# Reading the Face of a NifU Domain, One Substitution at a Time

## A methionine at the end of a helix

What can a binder do with an exposed methionine, long, flexible and nonpolar, when a negatively charged glutamate sits right beside it? That pair closes a helix on our target, the C-terminal domain of an archaeal NifU protein, a family that helps assemble iron-sulfur clusters. The binder is a minibinder of 86 residues.

Target sequence: MLEKVKEVIEKEVRPALAMEGGNIELVSVDDGMVKVKLSGACAGCCMSQYTLVNFVEATLKEKIPEVKGVVAV

Starting design: GGSSSSKSAEEKEARRKFKEALRRFKEAVEKLREKKPDSKEADYFDRMADKFDRKFEKSEDIPKMAKLYVRFFDANIDFIEKMIKS

Structure prediction before any mutation:
């Protein structure tokens, strides 16, 4: 699972975050829960974090049905 | 690189998909404003939509960018609908 999550983040998520001037780091994958760290231009705005987390979660669940959720740390 | 004959059809489809997703996204934002007239979220989403529309029109790789924007719109539509329902 970790390898698939990492691949999806690098190929699908990171380019989208670059459009916003943001960055993402995979922190951990545990029991279907994916923890990520968001940084960059929109790191200080909670609306930006929510929209990015929702995008990441939707992307991962679409590619990896076993993903239960995504949280920002 | 010079011209590529197969790229034109792919770009047209990508532009159509982008426009459809943008339309659906704006529809969701309108519903949010009806439910929450003072919504700061709706203002943010309106700015995001305008920004993405402008950026997409200036993109060099239309099929790639359309795919990313459509996914972004769909994820945020789902988010907005959850905010409205709860």
């Amino acid at each position: 699972m970790l390898e698939k999550v990492k691949e999806v983040i690098e190929k699908e998520v990171r380019p989208a975050l670059a459009m916003e001037g943001g960055n993402i780091e995979l922190v951990s994958v545990d029991d279907g829960m994916v923890k990520v760290k968001l940084s960059g231009a929109c790191a200080g705005c909670c609306m930006s974090q929510y929209t990015l987390v929702n995008f990441v979660e939707a992307t991962l669940k679409e590619k990896i049905p076993e993903v239960k959720g995504v949280v920002a740390v | 690189g010079g011209s590529s004959s197969s790229k034109s059809a792919e770009e047209k489809e990508a532009r159509r998909k982008f426009k459809e997703a943008l339309r659906r996204f704006k529809e969701a934002v309108e519903k949010l404003r009806e439910k929450k007239p003072d919504s700061k979220e709706a203002d943010y989403f309106d700015r995001m939509a305008d920004k993405f529309d402008r950026k997409f029109e200036k993109s060099e790789d239309i099929p790639k960018m359309a795919k990313l924007y459509v996914r972004f719109f769909d994820a945020n539509i789902d988010f907005i609908e959850k905010m409205i329902k709860s």

The methionine is target Met19 and its neighbor is Glu20. In the starting design, binder Lys55, Met65, Leu68 and Tyr69 all reach Met19, while Lys51 forms a salt bridge with Glu20. Further along, binder Phe72 and Phe79 cover target helix residues from Tyr50 to Phe55. Every structure and every outcome here is computed, not measured, so each binding effect is a prediction.

## Around Glu20, Met19 and Phe55

What happens with Lys51Gln + Phe72Ala? Lys51 pairs with target Glu20, and Phe72 lies against target Leu52 and Phe55.

Result: The design is inferior by the score, and the starting design remains the working design. The model finds no reliable placement, so no new contacts can be read. Losing a charge opposite Glu20 and an aromatic ring beside Phe55 may both matter; the pair cannot be separated.

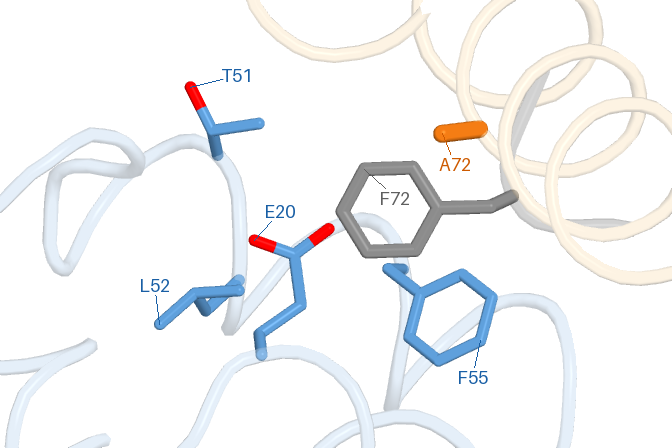
Phe72Ala, with the old side chain in gray, the new one in orange and target residues Glu20, Thr51, Leu52 and Phe55 in blue. Here and below, any dashes link polar atoms that lie close in one sampled model; the text counts only contacts that most of the models share.

Is one basic residue as good as another at position 55? Lys55Arg stands alone here; the lysine side chain hydrogen-bonds to the backbone of target Met19.

Result: By the score the two are about equal, and the working design keeps Lys55. Arg55 now rests against Met19 without that hydrogen bond, and binder Leu68 loses its own Met19 contact. The likely reason for so small a change is that the positive charge is preserved.

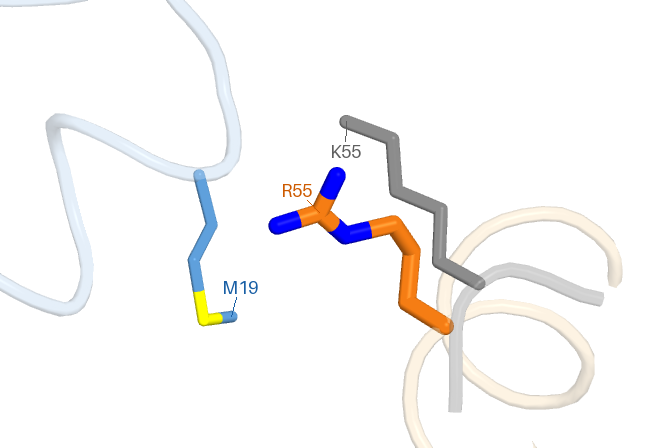
Lys55Arg beside target Met19.

Now consider Tyr44Ser + Leu68Asp + Arg71Met. Tyr44 touches target Met47 and Leu68 touches Met19. Arg71 pairs with Glu12 and lies along Phe55 and Thr59, though close to the like charge of Lys63. Which of these contacts can be spared?

Result: This design is far less likely to bind, by the model, and all three substitutions are dropped. No dependable pose emerges. One plausible factor is Asp68, which puts a negative charge where a nonpolar side chain met Met19, but the blame cannot be divided.

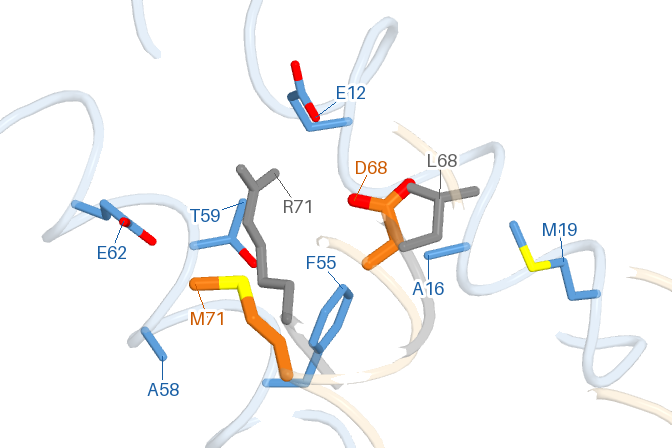
Arg71Met and Leu68Asp, with target residues Glu12, Met19, Phe55 and Glu62 among those drawn.

Could an aromatic ring replace the arginine? The design is Arg71Tyr + Phe79Ser. Arg71 has the contacts just described, and Phe79 covers target Tyr50 and Asn54.

Result: Binding is predicted to weaken greatly, so neither substitution is kept. Again the complex has no trustworthy pose. Serine is small and polar, and probably a poor stand-in for a phenyl ring; what Tyr71 contributes is unclear.

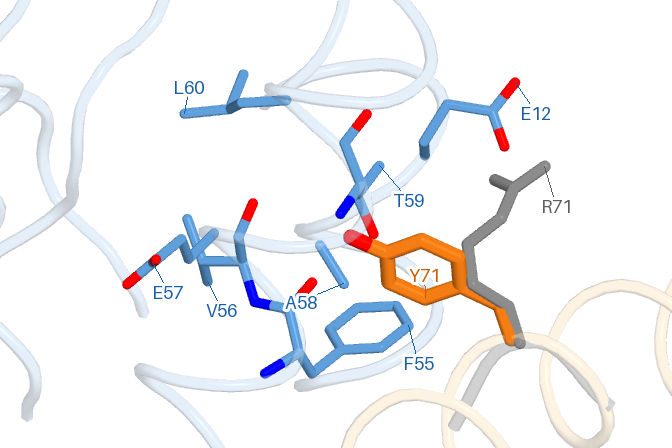
Arg71Tyr laid onto the earlier design's pose, with target residues Glu12, Phe55, Ala58 and Thr59 among those drawn.

Next comes Tyr44Phe + Lys51Arg + Phe52Met. Tyr44 sits on target Met47, Lys51 pairs with Glu20, and Phe52 also touches Glu20. Does it help to keep the character of the first two and change the third?

Result: The design is superior by the score and becomes the working design. All three positions keep their partners, while Leu68 trades Met19 for Glu12. Phe44 is less polar than tyrosine, which may suit Met47, but no single substitution can claim the gain.

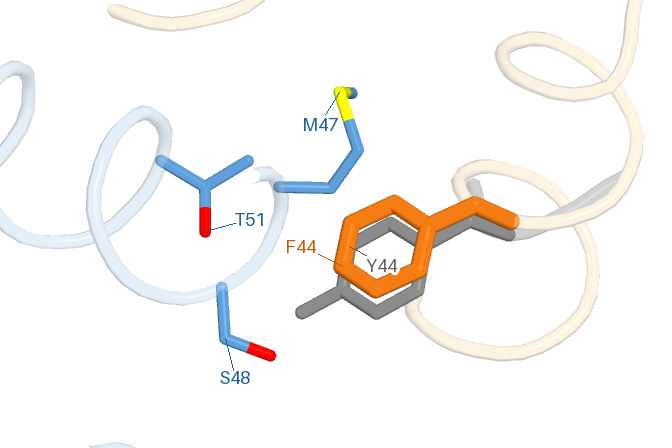
Tyr44Phe beside target Met47, Ser48 and Thr51.

## Polar anchors and the Met47 edge

How much depends on hydrogen bonds? The design is Lys64Glu + Asn76Thr. The side chain of Lys64 hydrogen-bonds to the backbone of target Lys11. That of Asn76 does the same to the backbone of Thr51, and also hydrogen-bonds with Asn54.

Result: By the model, binding becomes much less likely, and the working design stands. No pose can be relied on. Threonine lacks asparagine's amide group and Glu64 reverses a charge; either could contribute.

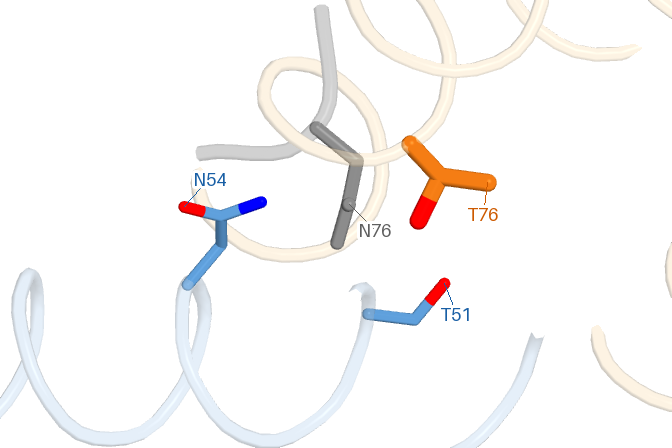
Asn76Thr beside target Thr51 and Asn54.

What of Glu41Tyr + Arg51Ser + Lys64Met? Glu41 touches target Met47, Arg51 pairs with Glu20, and Lys64 holds the backbone of Lys11.

Result: Far inferior by the score; the three are set aside. The pose is too uncertain to interpret. Serine cannot pair with Glu20, which is a reasonable suspect, though not an isolated one.

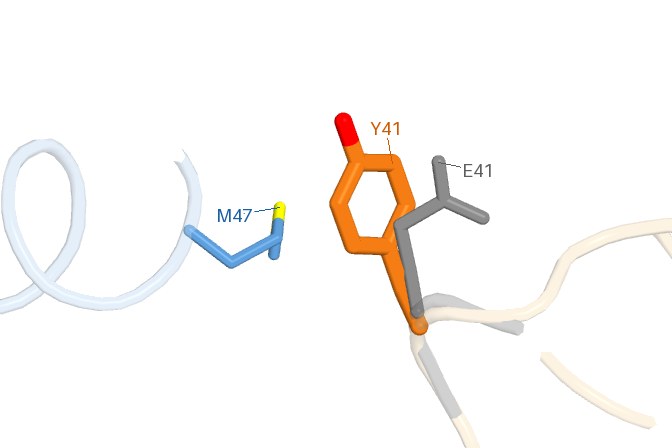
Glu41Tyr laid onto the earlier design's pose, beside target Met47.

Can gentler substitutions tune the nonpolar contacts? Take Leu68Met + Phe79Tyr. Leu68 now lies against target Glu12, Ala16 and Phe55, and Phe79 against Tyr50 and Asn54.

Result: The design is predicted to bind more weakly, and is not carried forward. Met68 meets Ala16 and Met19 but leaves Glu12 and Phe55; Tyr79 keeps only Tyr50. Binder Met52 also loses Glu20. The lost contacts fit the outcome, without showing which substitution matters more.

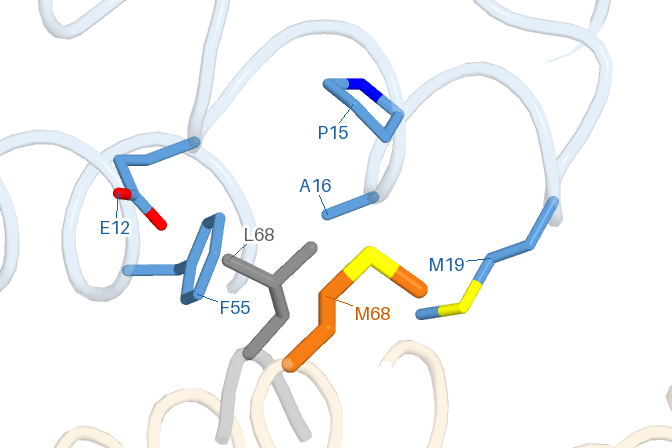
Leu68Met beside target Glu12, Pro15, Ala16, Met19 and Phe55.

## The acidic residues Glu12, Glu20 and Glu62

Back to position 71, with Lys67Arg + Arg71Ile. Lys67 has no steady target contact. Arg71 pairs with target Glu12 and Glu62 and lies along Phe55 and Thr59, still near Lys63. Is it wise to give up two salt bridges?

Result: The model rates this design more likely to bind, and it becomes the working design. Ile71 rests on Phe55 and Ala58, while Arg67 still finds no steady partner. Phe72 loses Leu52 and Phe79 loses Asn54. Relief from the repulsion near Lys63 is possible, but the contacts do not explain why isoleucine fares well here when methionine and tyrosine sat in losing designs.

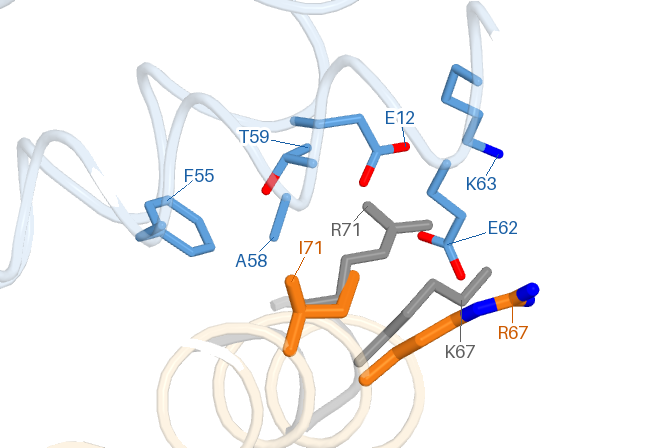
Arg71Ile and Lys67Arg, with target residues Glu12, Phe55, Ala58, Glu62 and Lys63 among those drawn.

Would nonpolar side chains serve better beside Glu20? Glu41Asp + Arg51Met + Lys55Leu tests it. Glu41 touches target Met47, Arg51 pairs with Glu20, and Lys55 holds the backbone of Met19 and lies against its side chain.

Result: Binding is predicted to weaken severely, and the working design is unchanged. No pose is firm enough to read. Two positive charges vanish near an acidic residue, the likeliest cause, though Asp41 came with them.

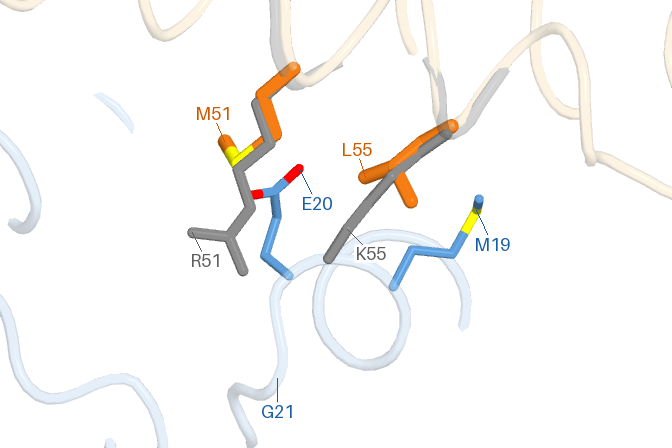
Arg51Met and Lys55Leu laid onto the earlier design's pose, beside target Met19, Glu20 and Gly21.

And adding charge instead? The design is Glu41Asp + Met52Arg + Lys55Arg. Glu41 touches target Met47, Met52 has only a light contact with Glu20, and Lys55 keeps its hold on Met19.

Result: Superior by the score, and all three enter the working design. Arg52 forms a salt bridge with Glu20, and Arg55 keeps the hydrogen bond to the Met19 backbone. Asp41 only grazes Met47, and Met65 loses Met19. The new charge pairing is a sensible explanation, not an isolated one.

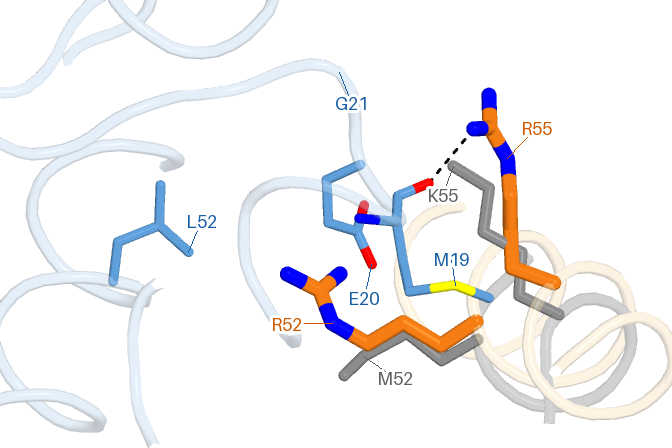
Lys55Arg and Met52Arg beside target Met19, Glu20, Gly21 and Leu52.

What if that charge goes and a flexible chain replaces a ring? Consider Arg52Leu + Phe56Met + Phe72Met. Arg52 pairs with target Glu20, Phe56 has no steady contact, and Phe72 covers Thr51 and Phe55.

Result: This design is less likely to bind, by the model, so the substitutions are discarded. Binder Leu52 hardly meets Glu20, Met56 touches nothing steadily, and Met72 keeps Phe55 but not Thr51. Phe44 gains Thr51; Met65 loses Ala16. Losing the charge pair may well count.

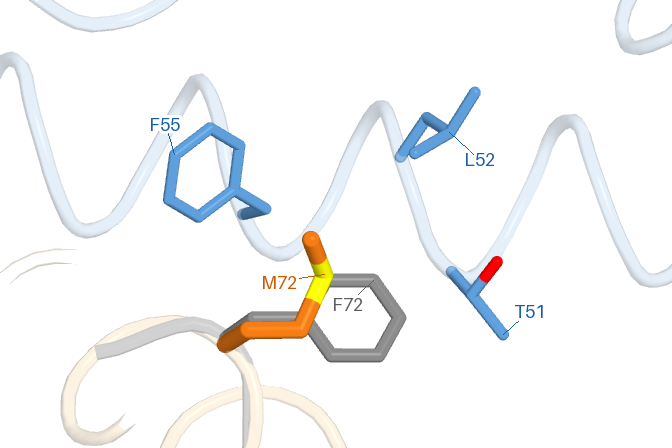
Phe72Met beside target Thr51, Leu52 and Phe55.

Is the arginine at 67 doing anything? Met48Asn + Arg67Lys asks. Binder Met48 touches target Thr51. Arg67 now pairs with Glu12, despite the nearby like charge of Lys63.

Result: By the score the design is inferior, and the working design stays. Neither Asn48 nor Lys67 has a steady target contact, though Met65 regains Met19. The loss of both contacts fits the weaker prediction.

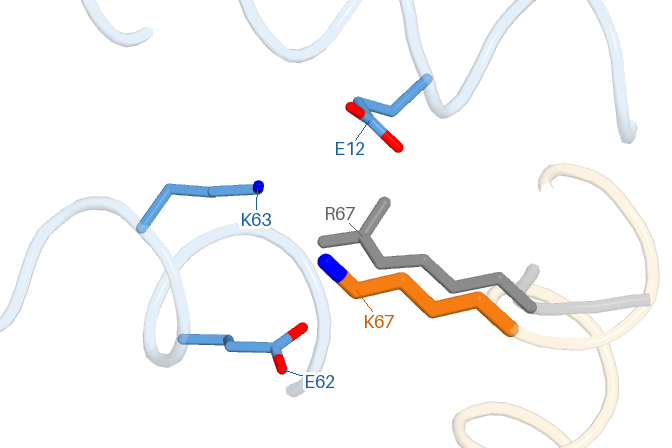
Arg67Lys beside target Glu12, Glu62 and Lys63.

## From Lys11 to Phe55

Must position 64 be polar? The design is Ser5Pro + Lys64Phe + Lys82Arg. Lys64 hydrogen-bonds to the backbone of target Lys11; Ser5, in a loop, and Lys82 have no steady contact.

Result: Binding is predicted to strengthen, and this is the new working design. Phe64 lies against Glu12 and Pro15, and Met65 gains Met19, while positions 5 and 82 still touch nothing steadily. Phenylalanine's nonpolar surface probably suits Pro15, though the other two substitutions may contribute.

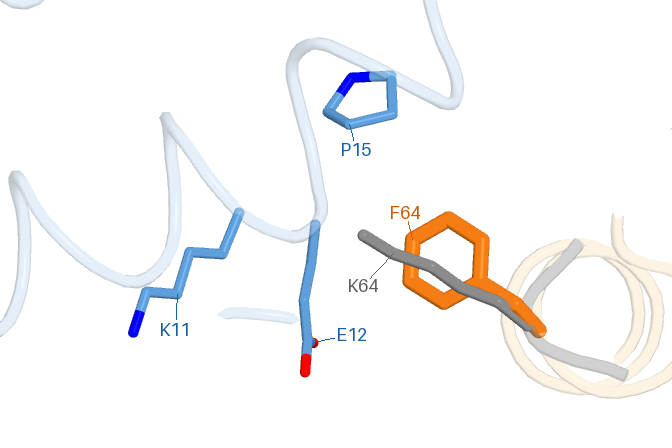
Lys64Phe beside target Lys11, Glu12 and Pro15.

How large should residue 68 be? Leu68Ala is made alone; the leucine lies against target Glu12, Ala16 and Phe55.

Result: More likely to bind, by the model, so Ala68 joins the working design. It keeps only Phe55, while Arg55 gains a salt bridge with Glu20. The smaller side chain may let its neighbors settle better.

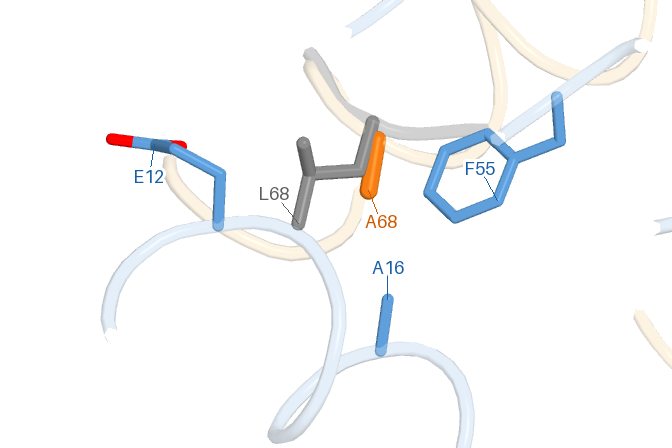
Leu68Ala beside target Glu12, Ala16 and Phe55.

Does any aromatic ring do at 72? The design is Phe64Lys + Phe72His. Phe64 touches target Glu12 and Pro15, and Phe72 covers Thr51 and Phe55.

Result: Far inferior by the score, and both are rejected. No reliable pose remains. Histidine is more polar than phenylalanine, perhaps a handicap beside Phe55, but Lys64 changes too.

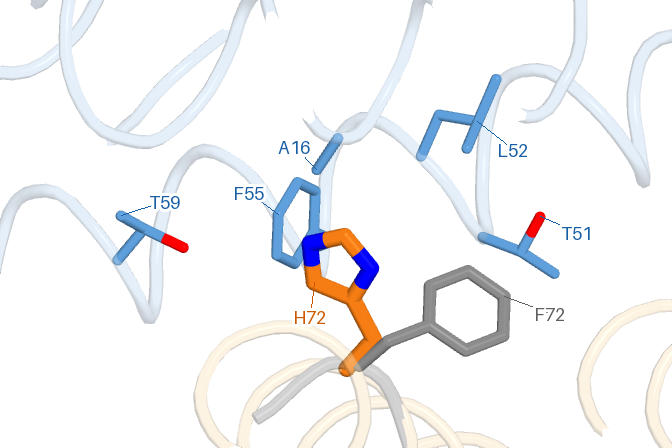
Phe72His laid onto the earlier design's pose, with target residues Ala16, Thr51, Leu52 and Phe55 among those drawn.

And a larger ring? Met65Ala + Phe72Trp pairs it with a smaller neighbor. Met65 touches target Ala16 and Met19; Phe72 covers Thr51 and Phe55.

Result: The design is superior by the score, and both substitutions are kept. Trp72 holds the same two residues, Ala65 keeps Met19, and Tyr69 gains it. Binder Met48 loses Thr51, and Arg55 loses its side-chain contact with Met19. Tryptophan's broad nonpolar surface may suit Phe55, but Ala65 shares the credit.

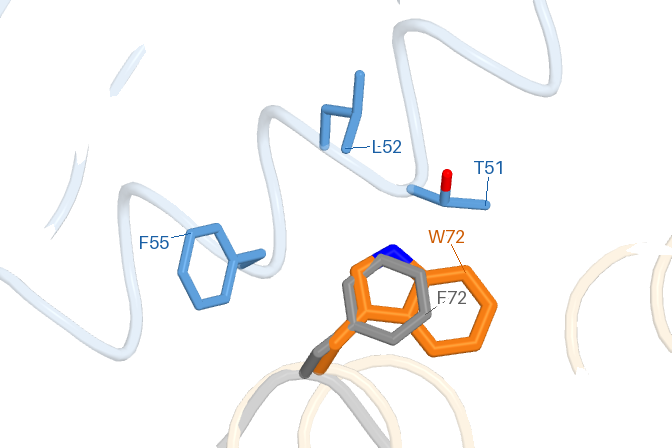
Phe72Trp beside target Thr51, Leu52 and Phe55.

This last working design is the best overall, and by the score it is far superior to the start.

Final design: GGSSPSKSAEEKEARRKFKEALRRFKEAVEKLREKKPDSKDADFFDRMADRRDRRFEKSEDIPFAARAYVIWFDANIDFIERMIKS

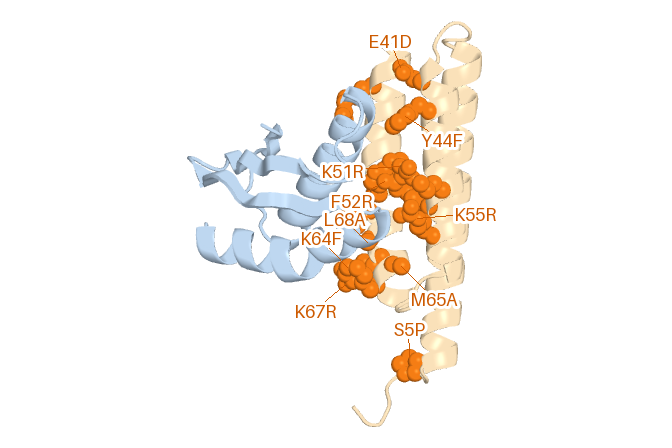
The whole final complex, target pale blue and binder pale orange, with side chains that differ from the start as orange spheres.

## What this target wants from a binder

The predictions favor positive charge around target Glu20: arginine at binder positions 51, 52 and 55. At 55, lysine and arginine score alike when swapped alone. Neutral residues at 51 appear only in losing designs, always in company.

Against Thr51 and Phe55, position 72 favors a large nonpolar ring, phenylalanine or tryptophan; alanine, methionine and histidine all sit in losing groups. Phenylalanine is also favored at 44, near Met47, and at 79, near Tyr50. At 64 it meets Glu12 and Pro15, though lysine serves in earlier working designs.

Position 68 wants to be small: alanine helps on its own, the clearest lesson here. Asn76 is best left to its hydrogen bonds with Thr51 and Asn54, and Arg67 to its pairing with Glu12. Isoleucine is favored at 71, for reasons the contacts leave open.

What to avoid? Stripping positive charge from around Glu20, placing acidic side chains at 64 or 68, and trimming the rings that cover the helix from Met47 to Phe55. Most of these warnings come from combined substitutions, so they are leanings, not rules.